Student: The target is a cyclophilin-like domain-containing protein from Limosilactobacillus fermentum: MKLEFNGHQYQVSLTDNATVKDIVANLPLKLTLKRYDDHEFPGELPFTPQKSEGTSTIKTGHLYYWDGWNSFVLNYKDMNIALYKVIELGVVDQPDELTRVLTEGSDTIPVTLTN

The starting binder is a nanobody: QVQLVESGGGLVQAGGSLRLSCAASGSIFRIILMGWYRQAPGKERELVAAIISQDSIYYADSVKGRFTISRDNAKNTVYLQMNSLKPEDTAVYYCNFEILFRRGGEQYRGDYWGKGTPVTVSS

Predicted structure:
């Protein structure tokens, strides 16, 4: 899968789960992501994927799904989110470069997800 | 617009039990987290227990095995069953809810607190 926004492009190594399969089946996707709590960029999906086993440990440059807002999440900090569970979707090929771009960039980004 | 109403606090002997409840009312899309905090005089407020779902529950080490948190989503209510109470459990207990709501098509997450209910455990 490819993640693209504001002239930046990333290859995504996908996690093998049912949630990822449903997301891939709905590509291409155009989403508006908004910075939240200075560690992530969530945006609501136009469909509801199947749920998979979640994690509370989130990692820089990993992509997640959160059922709270039915959101795709672009994460740029390592965190333990305590009781919250998110489903891992994959990891970008350049997590440190992505972190820099997201940290220094706008609070709202239009993203495109493609095969 | 969201109100949290607590009940069940009071005075109890050591070894006794109390059940706290906290219900939310108002315009609510979804309640994500329901929790209980406590604050003893001269101490910082501490998280006692929190629940998102049956598979996502937290207890502080000091209450593990004695306290049980549960939620009733149909009633927007959280409960704290407090068994084998000790004098060190004496505090004001606060409920805390994280609530999702929409305003003008935008998504918001709000953090709401009860006024607190005092619990006194006498030796």
């Amino acid at each position: 899968m490819k993640l693209e926004f504001n002239g930046h492009q990333y290859q995504v190594s996908l996690t093998d789960n049912a949630t990822v399969k449903d997301i891939v089946a709905n590509l291409p996707l155009k989403l508006t992501l908004k910075r939240y709590d200075d560690h992530e960029f969530p945006g609501e999906l136009p469909f509801t994927p199947q749920k998979s086993e979640g994690t509370s440990t989130i990692k820089t440059g990993h992509l997640y799904y959160w059922d709270g807002w039915n959101s795709f999440v672009l994460n740029y900090k390592d965190m333990n989110i305590a009781l919250y569970k998110v489903i891992e979707l994959g990891v970008v090929d350049q997590p440190d470069e992505l972190t820099r771009v997201l940290t220094e960039g706008s609070d709202t980004i239009p993203v495109t997800l493609t095969n | 617009q969201v109100q949290l109403v607590e009940s069940g606090g009071g005075l109890v002997q050591a070894g006794g039990s109390l059940r706290l409840s906290c219900a939310a009312s108002g315009s609510i899309f979804r309640i994500i987290l329901m929790g209980w905090y406590r604050q003893a005089p001269g101490k910082e407020r501490e998280l006692v227990a929190a629940i998102i779902s049956q598979d996502s529950i937290y207890y502080a080490d000091s209450v593990k095995g004695r306290f049980t948190i549960s939620r009733d989503n149909a009633k927007n209510t959280v409960y704290l069953q407090m068994n084998s109470l000790k004098p060190e459990d004496t505090a004001v207990y606060y409920c805390n809810f994280e609530i999702l709501f929409r305003r003008g098509g935008e998504q918001y997450r709000g953090d709401y607190w009860g006024k607190g209910t005092p619990v006194t455990v006498s030796s």

How does it sit on the target?

Tutor: Every structure and binding outcome here comes from computation, not experiment. Numbering runs sequentially along each chain, without an antibody scheme.

In CDR1, Phe29 rests on the target's Trp69, and Ile32 on its Trp66 and Tyr84. CDR2 gathers around target Leu83. In CDR3, Leu100 lies against the target's Trp66, Gly68 and Trp69, while Arg102 and Glu106 form salt bridges with its Glu44 and Lys34, respectively. This design is our reference until a step betters it.

Student: Binder Ile52 touches target Leu83 and Tyr84. How does valine in place of Ile52 affect affinity?

Tutor: There is no discernible effect on predicted affinity, so the reference stays. Valine keeps both contacts, suggesting that isoleucine's extra carbon adds little.

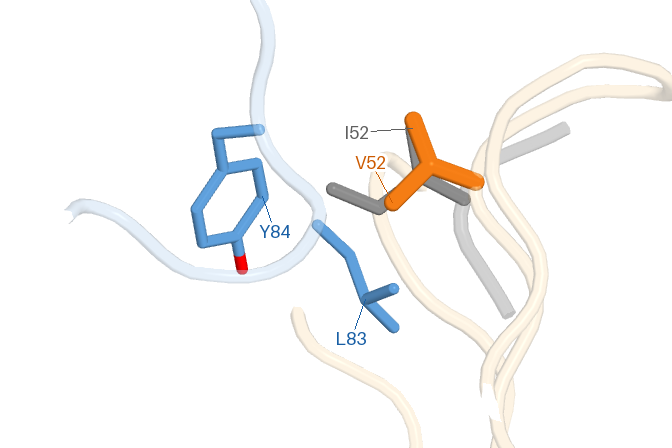
Valine (orange) in place of Ile52 (gray), beside target Leu83 and Tyr84 (blue). Here and below, any dashes link polar atoms that lie close in one sampled model; the discussion ignores those that don't recur across predictions.

Student: What happens with phenylalanine in place of Ala50, tyrosine in place of Glu98, isoleucine in place of Phe101 and methionine in place of Arg109? Ala50 and Phe101 graze the target; Glu98 hydrogen-bonds to its Tyr84, and Arg109 to its Tyr36.

Tutor: Predicted binding deteriorates sharply. No reliable placement emerges. Losing those polar partners may matter, but no single swap can be blamed.

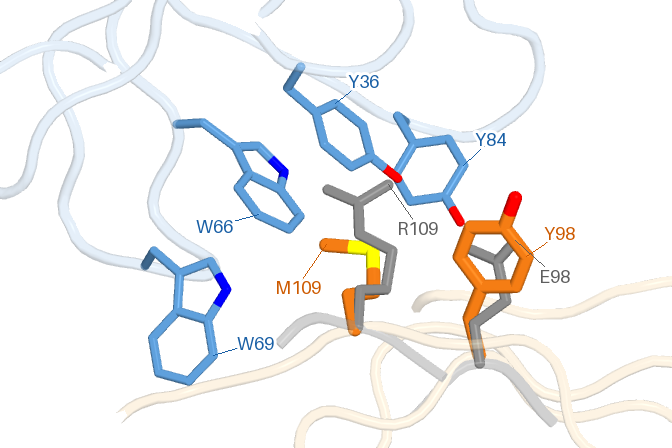
Methionine in place of Arg109 and tyrosine in place of Glu98, overlaid on the earlier pose, with target Tyr36, Trp66, Trp69 and Tyr84.

Student: Take lysine in place of Arg30, tyrosine in place of Ile51, methionine in place of Ile52 and tyrosine in place of Phe101. Arg30 hydrogen-bonds to target Asp67's backbone, Ile52 meets target Leu83 and Tyr84, and the others hardly make contact. Harmful or helpful?

Tutor: Very harmful, by prediction. The binder's position becomes uncertain, leaving no contacts to explain why.

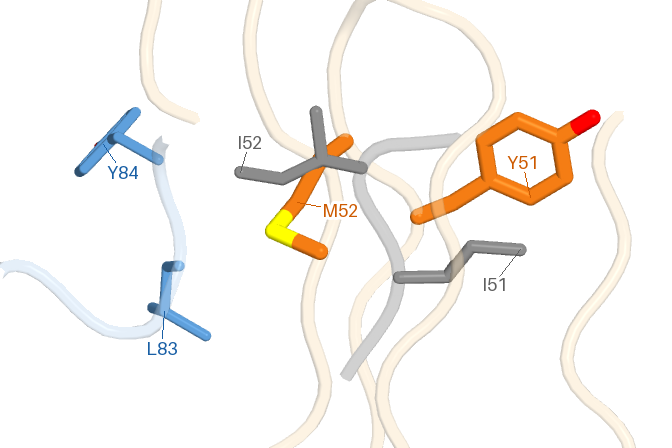
Methionine in place of Ile52 and tyrosine in place of Ile51, with target Leu83 and Tyr84.

Student: Is serine in place of Ile52, against that same Leu83 and Tyr84, neutral?

Tutor: No, it's predicted to be beneficial, and becomes the reference. Ser52 keeps only the Leu83 contact, but binder Leu33 now reaches Leu83 too, and binder Gln54 hydrogen-bonds to the target's Asp67 and Lys85 backbone. A small side chain may let the loop settle closer.

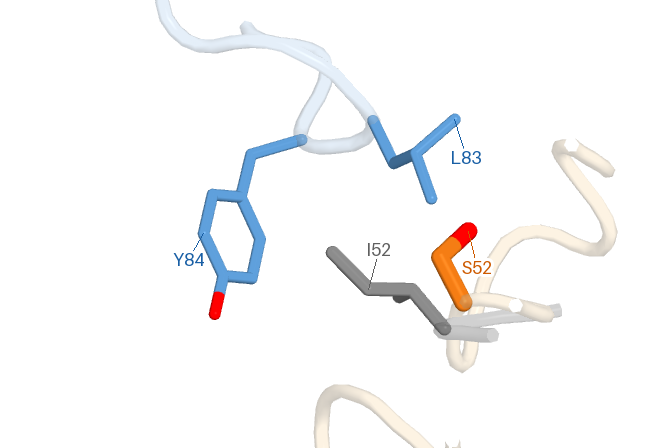
Serine in place of Ile52, with target Leu83 and Tyr84.

Student: Evaluate lysine in place of Arg30, tyrosines in place of Ser53 and Ser56, and tryptophan in place of Phe101. Arg30 currently bonds to the target backbone at Asp67 and Gly68, Ser53 has no lasting contact, Ser56 touches target Leu83, and Phe101 brushes target Trp69.

Tutor: Computed affinity increases, and all four swaps carry forward. Tyr53 hydrogen-bonds to target Trp66 and Asp67 and lies against Asp67 and Tyr84. Tyr56 spans target Leu83 and Lys85. Lys30 and Trp101 behave like their predecessors, while some contacts go, including binder Gln54's bond to Asp67. The tyrosines plausibly cover surface that serine cannot reach, though this step isolates neither.

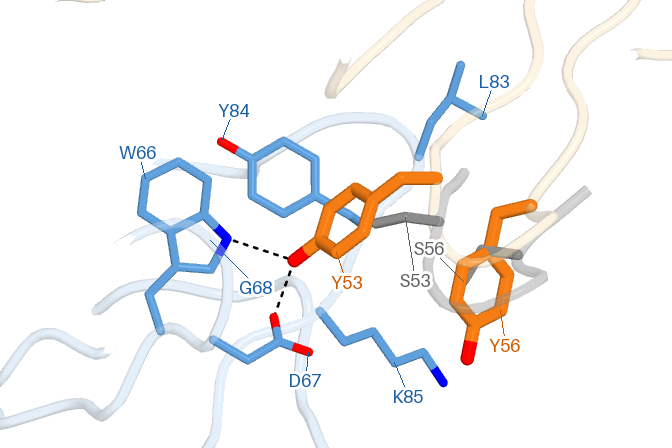
Tyrosines in place of Ser56 and Ser53, with target Trp66, Asp67, Leu83, Tyr84 and Lys85.

Student: Binder Arg102 pairs with target Glu44 and leans on Trp69. What happens with phenylalanine in its place?

Tutor: Binding is expected to deteriorate, so arginine stays. Phe102 finds no stable partner, and hydrogen bonds gained elsewhere apparently cannot replace the salt bridge and the packing against tryptophan.

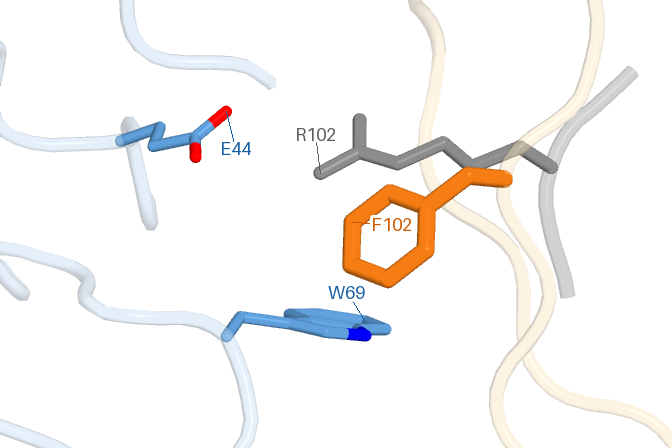
Phenylalanine in place of Arg102, with target Glu44 and Trp69.

Student: Its neighbour Arg103 has no consistent target contact. Is glutamate in place of Arg103 harmful or helpful?

Tutor: Helpful in the model, and it joins the reference. Glu103 has no consistent contact either, so the contacts don't explain the gain.

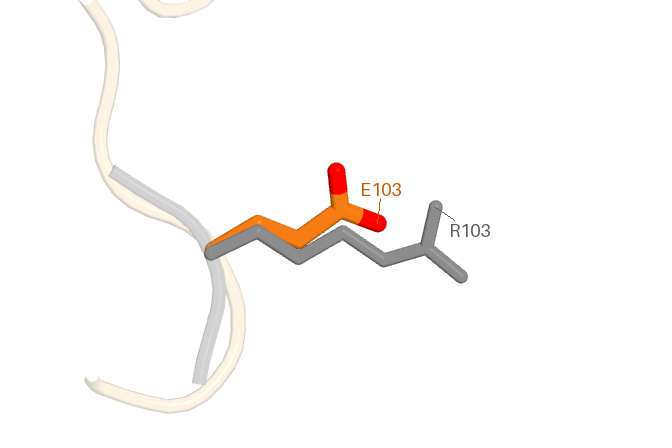
Glutamate in place of Arg103, with no target residue near enough to draw.

Student: Binder Tyr58 rests on target Leu83. Is lysine in its place neutral?

Tutor: No, it benefits predicted binding and is kept. Lys58 still touches Leu83, as lysine's hydrocarbon stem allows, but that unchanged contact leaves the benefit unexplained.

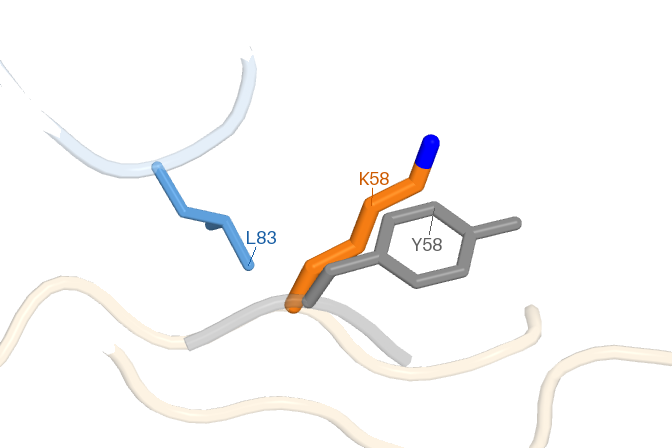
Lysine in place of Tyr58, with target Leu83.

Student: Binder Ile32 sits against target Trp66 and Tyr84. What does methionine in its place do to affinity?

Tutor: Modelled affinity decreases greatly. Met32 touches the same residues, and binder Glu98 even regains a hydrogen bond to Tyr84. Perhaps branched isoleucine fits these rings better than flexible methionine, but the contacts alone don't show it.

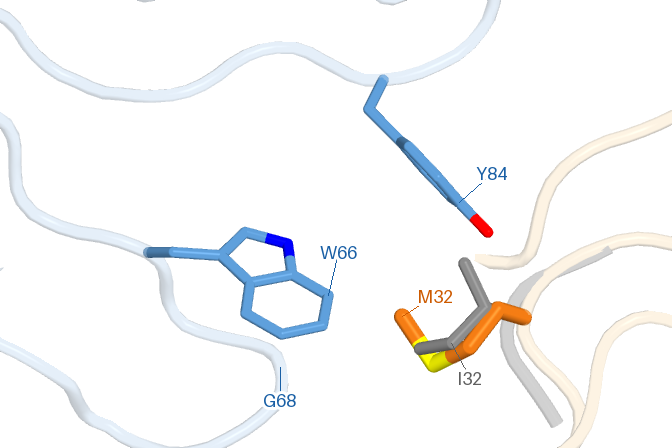
Methionine in place of Ile32, with target Trp66, Gly68 and Tyr84.

Student: What happens with phenylalanine in place of Ile51, arginine in place of Tyr53, tyrosine in place of Gln54 and leucine in place of Tyr56? Ile51 skims target Leu83; the others together engage the target's Trp66, Asp67 and Leu83 through Lys85.

Tutor: Predicted binding deteriorates severely, with no dependable pose. Replacing so much of CDR2's contact surface probably disrupts its fit, though the swaps cannot be separated.

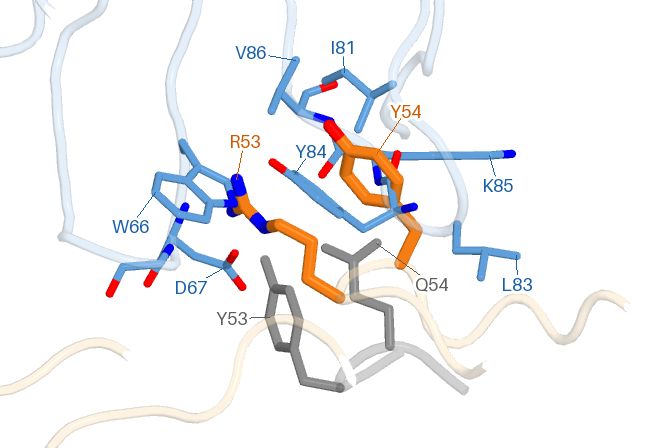
Arginine in place of Tyr53 and tyrosine in place of Gln54, overlaid on the earlier pose, with target residues including Trp66, Asp67, Tyr84 and Lys85.

Student: Binder Gln107 hydrogen-bonds to target Glu44 and touches Trp69. Does arginine in its place harm or help?

Tutor: Neither; the prediction is roughly neutral, and glutamine stays. Arg107 keeps the Trp69 contact and forms a salt bridge with Glu44. That glutamate already pairs with binder Arg102, so another positive charge may add little.

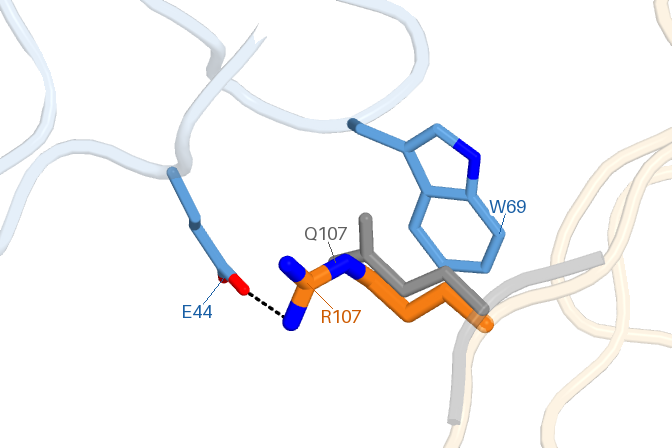
Arginine in place of Gln107, with target Glu44 and Trp69.

Student: Binder Tyr56 covers target Leu83 and Lys85. Is putting serine back in its place neutral?

Tutor: No, it's predicted to be detrimental. Ser56 retains Leu83 but loses Lys85. This isolates one of the earlier grouped swaps and suggests that the ring's reach contributes.

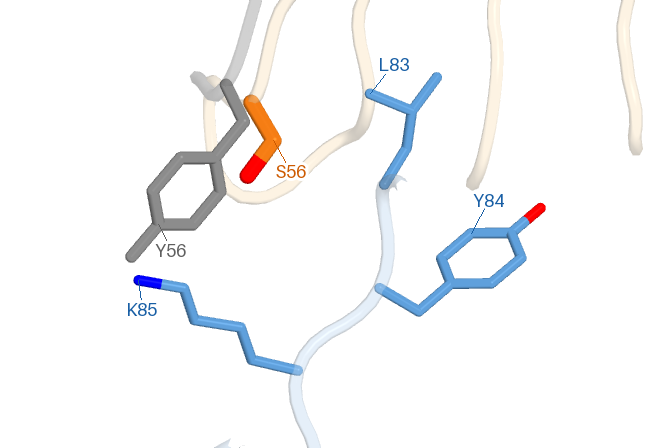
Serine in place of Tyr56, with target Leu83, Tyr84 and Lys85.

Student: Evaluate serine in place of Tyr108, which only grazes target Trp69.

Tutor: Computed affinity decreases. Serine grazes Trp69 too, so the contacts offer no explanation; tyrosine might support CDR3's own shape.

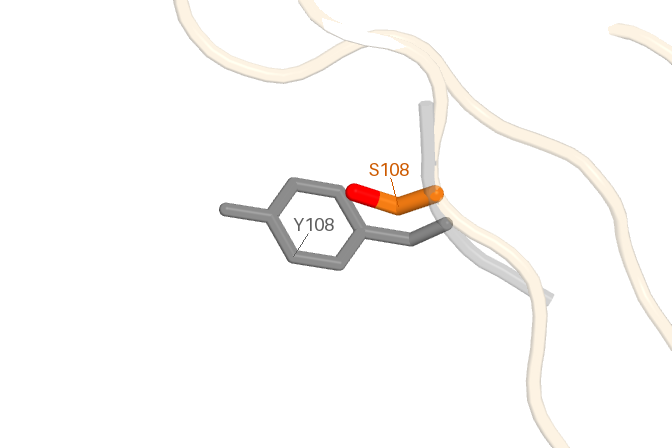
Serine in place of Tyr108, with no target residue near enough to draw.

Student: What happens with tyrosine in place of Leu33, tryptophan in place of Tyr56, and valines in place of Tyr53 and Tyr108? Leu33 and Tyr56 touch target Leu83, Tyr53 bonds to target Trp66 and Asp67, and Tyr108 is peripheral.

Tutor: Modelled binding deteriorates greatly, and the binder cannot be placed with confidence. Valine lacks Tyr53's hydroxyl, and bigger rings could crowd Leu83, but either cause is conjecture.

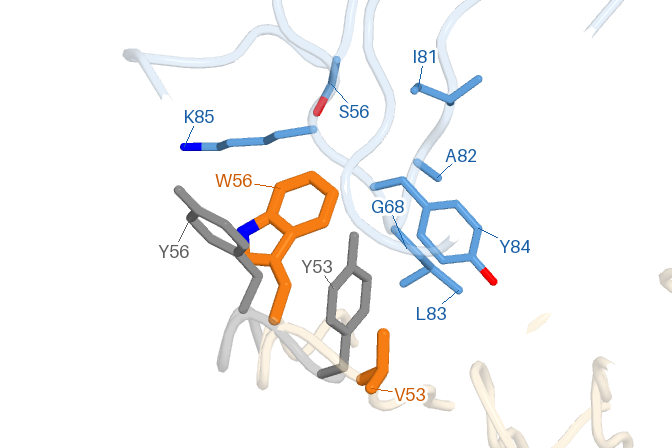
Tryptophan in place of Tyr56 and valine in place of Tyr53, with target residues including Gly68, Leu83, Tyr84 and Lys85.

Student: Binder Ser52 now touches target Leu83 and hydrogen-bonds to its backbone. Is arginine in place of Ser52 neutral?

Tutor: No, it's highly detrimental in the prediction, and no trustworthy pose remains. With serine beating isoleucine, and valine merely matching isoleucine, this spot seems to suit something both small and polar.

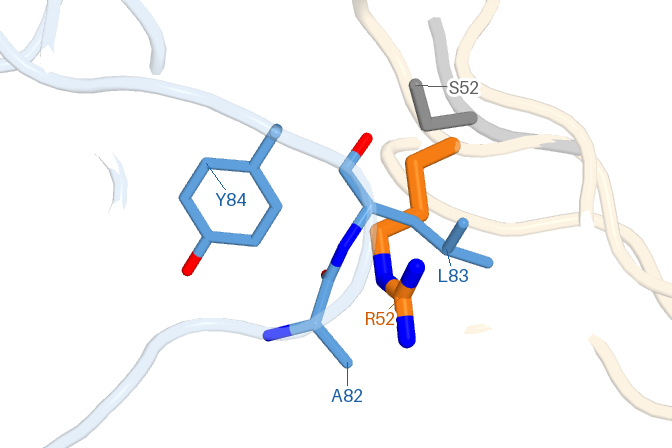
Arginine in place of Ser52, overlaid on the earlier pose, with target Ala82, Leu83 and Tyr84.

Student: Binder Phe29 lies against target Trp69. Is lysine in its place harmful or helpful?

Tutor: Very harmful to predicted binding. Lys29 still reaches Trp69, but binder Lys30 loses its bond to target Asp67's backbone, while binder Tyr56 gains one to target Lys85. A flexible, charged chain probably substitutes poorly for ring-against-ring packing here.

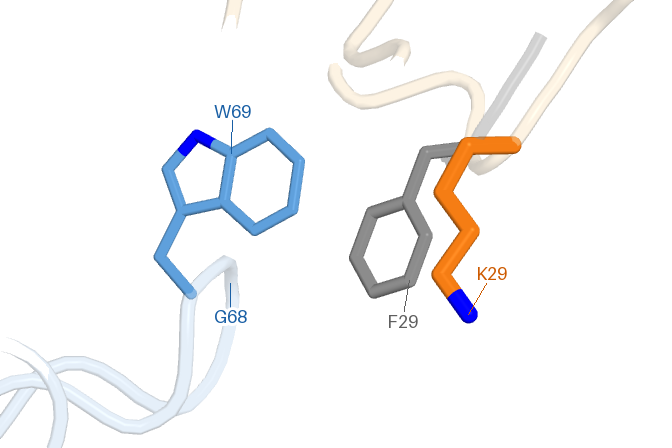
Lysine in place of Phe29, with target Gly68 and Trp69.

Student: Which design comes out best overall?

Tutor: The one carrying Lys30, Ser52, Tyr53, Tyr56, Lys58, Trp101 and Glu103. It has a confidently modelled interface and is predicted to bind far better than the start: QVQLVESGGGLVQAGGSLRLSCAASGSIFKIILMGWYRQAPGKERELVAAISYQDYIKYADSVKGRFTISRDNAKNTVYLQMNSLKPEDTAVYYCNFEILWREGGEQYRGDYWGKGTPVTVSS

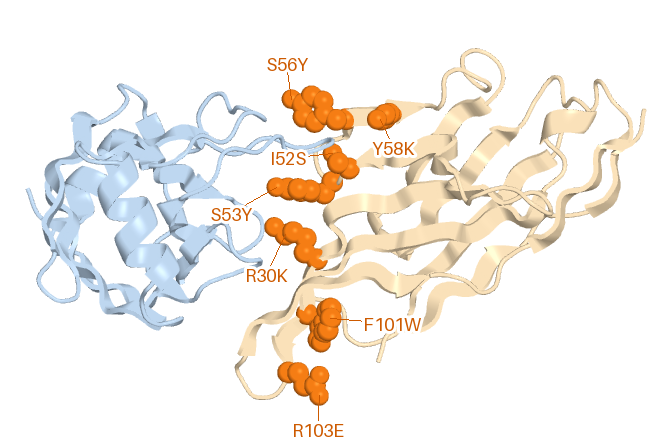
The final complex, with the target pale blue, the binder pale orange and the changed side chains as orange spheres.

Student: So what does this target want from a binder?

Tutor: The predictions favor hydrophobic cover for its Trp66, Trp69 and Tyr84, especially from aromatic Phe29 and branched Ile32. In CDR2, they favor small, polar Ser52 beside target Leu83 and Tyr56 reaching across to target Lys85. Binder Tyr53 links both target loops, though it is never tested alone. In CDR3, they favor positive Arg102 opposite target Glu44; binder Leu100 and Glu106 also hold contacts, but are never varied.

They also prefer binder Lys58, Glu103 and Tyr108, for reasons the contacts don't reveal. They argue against lysine at 29, methionine at 32, arginine at 52, serine at 56 and phenylalanine at 102, and caution against replacing several established contacts at once.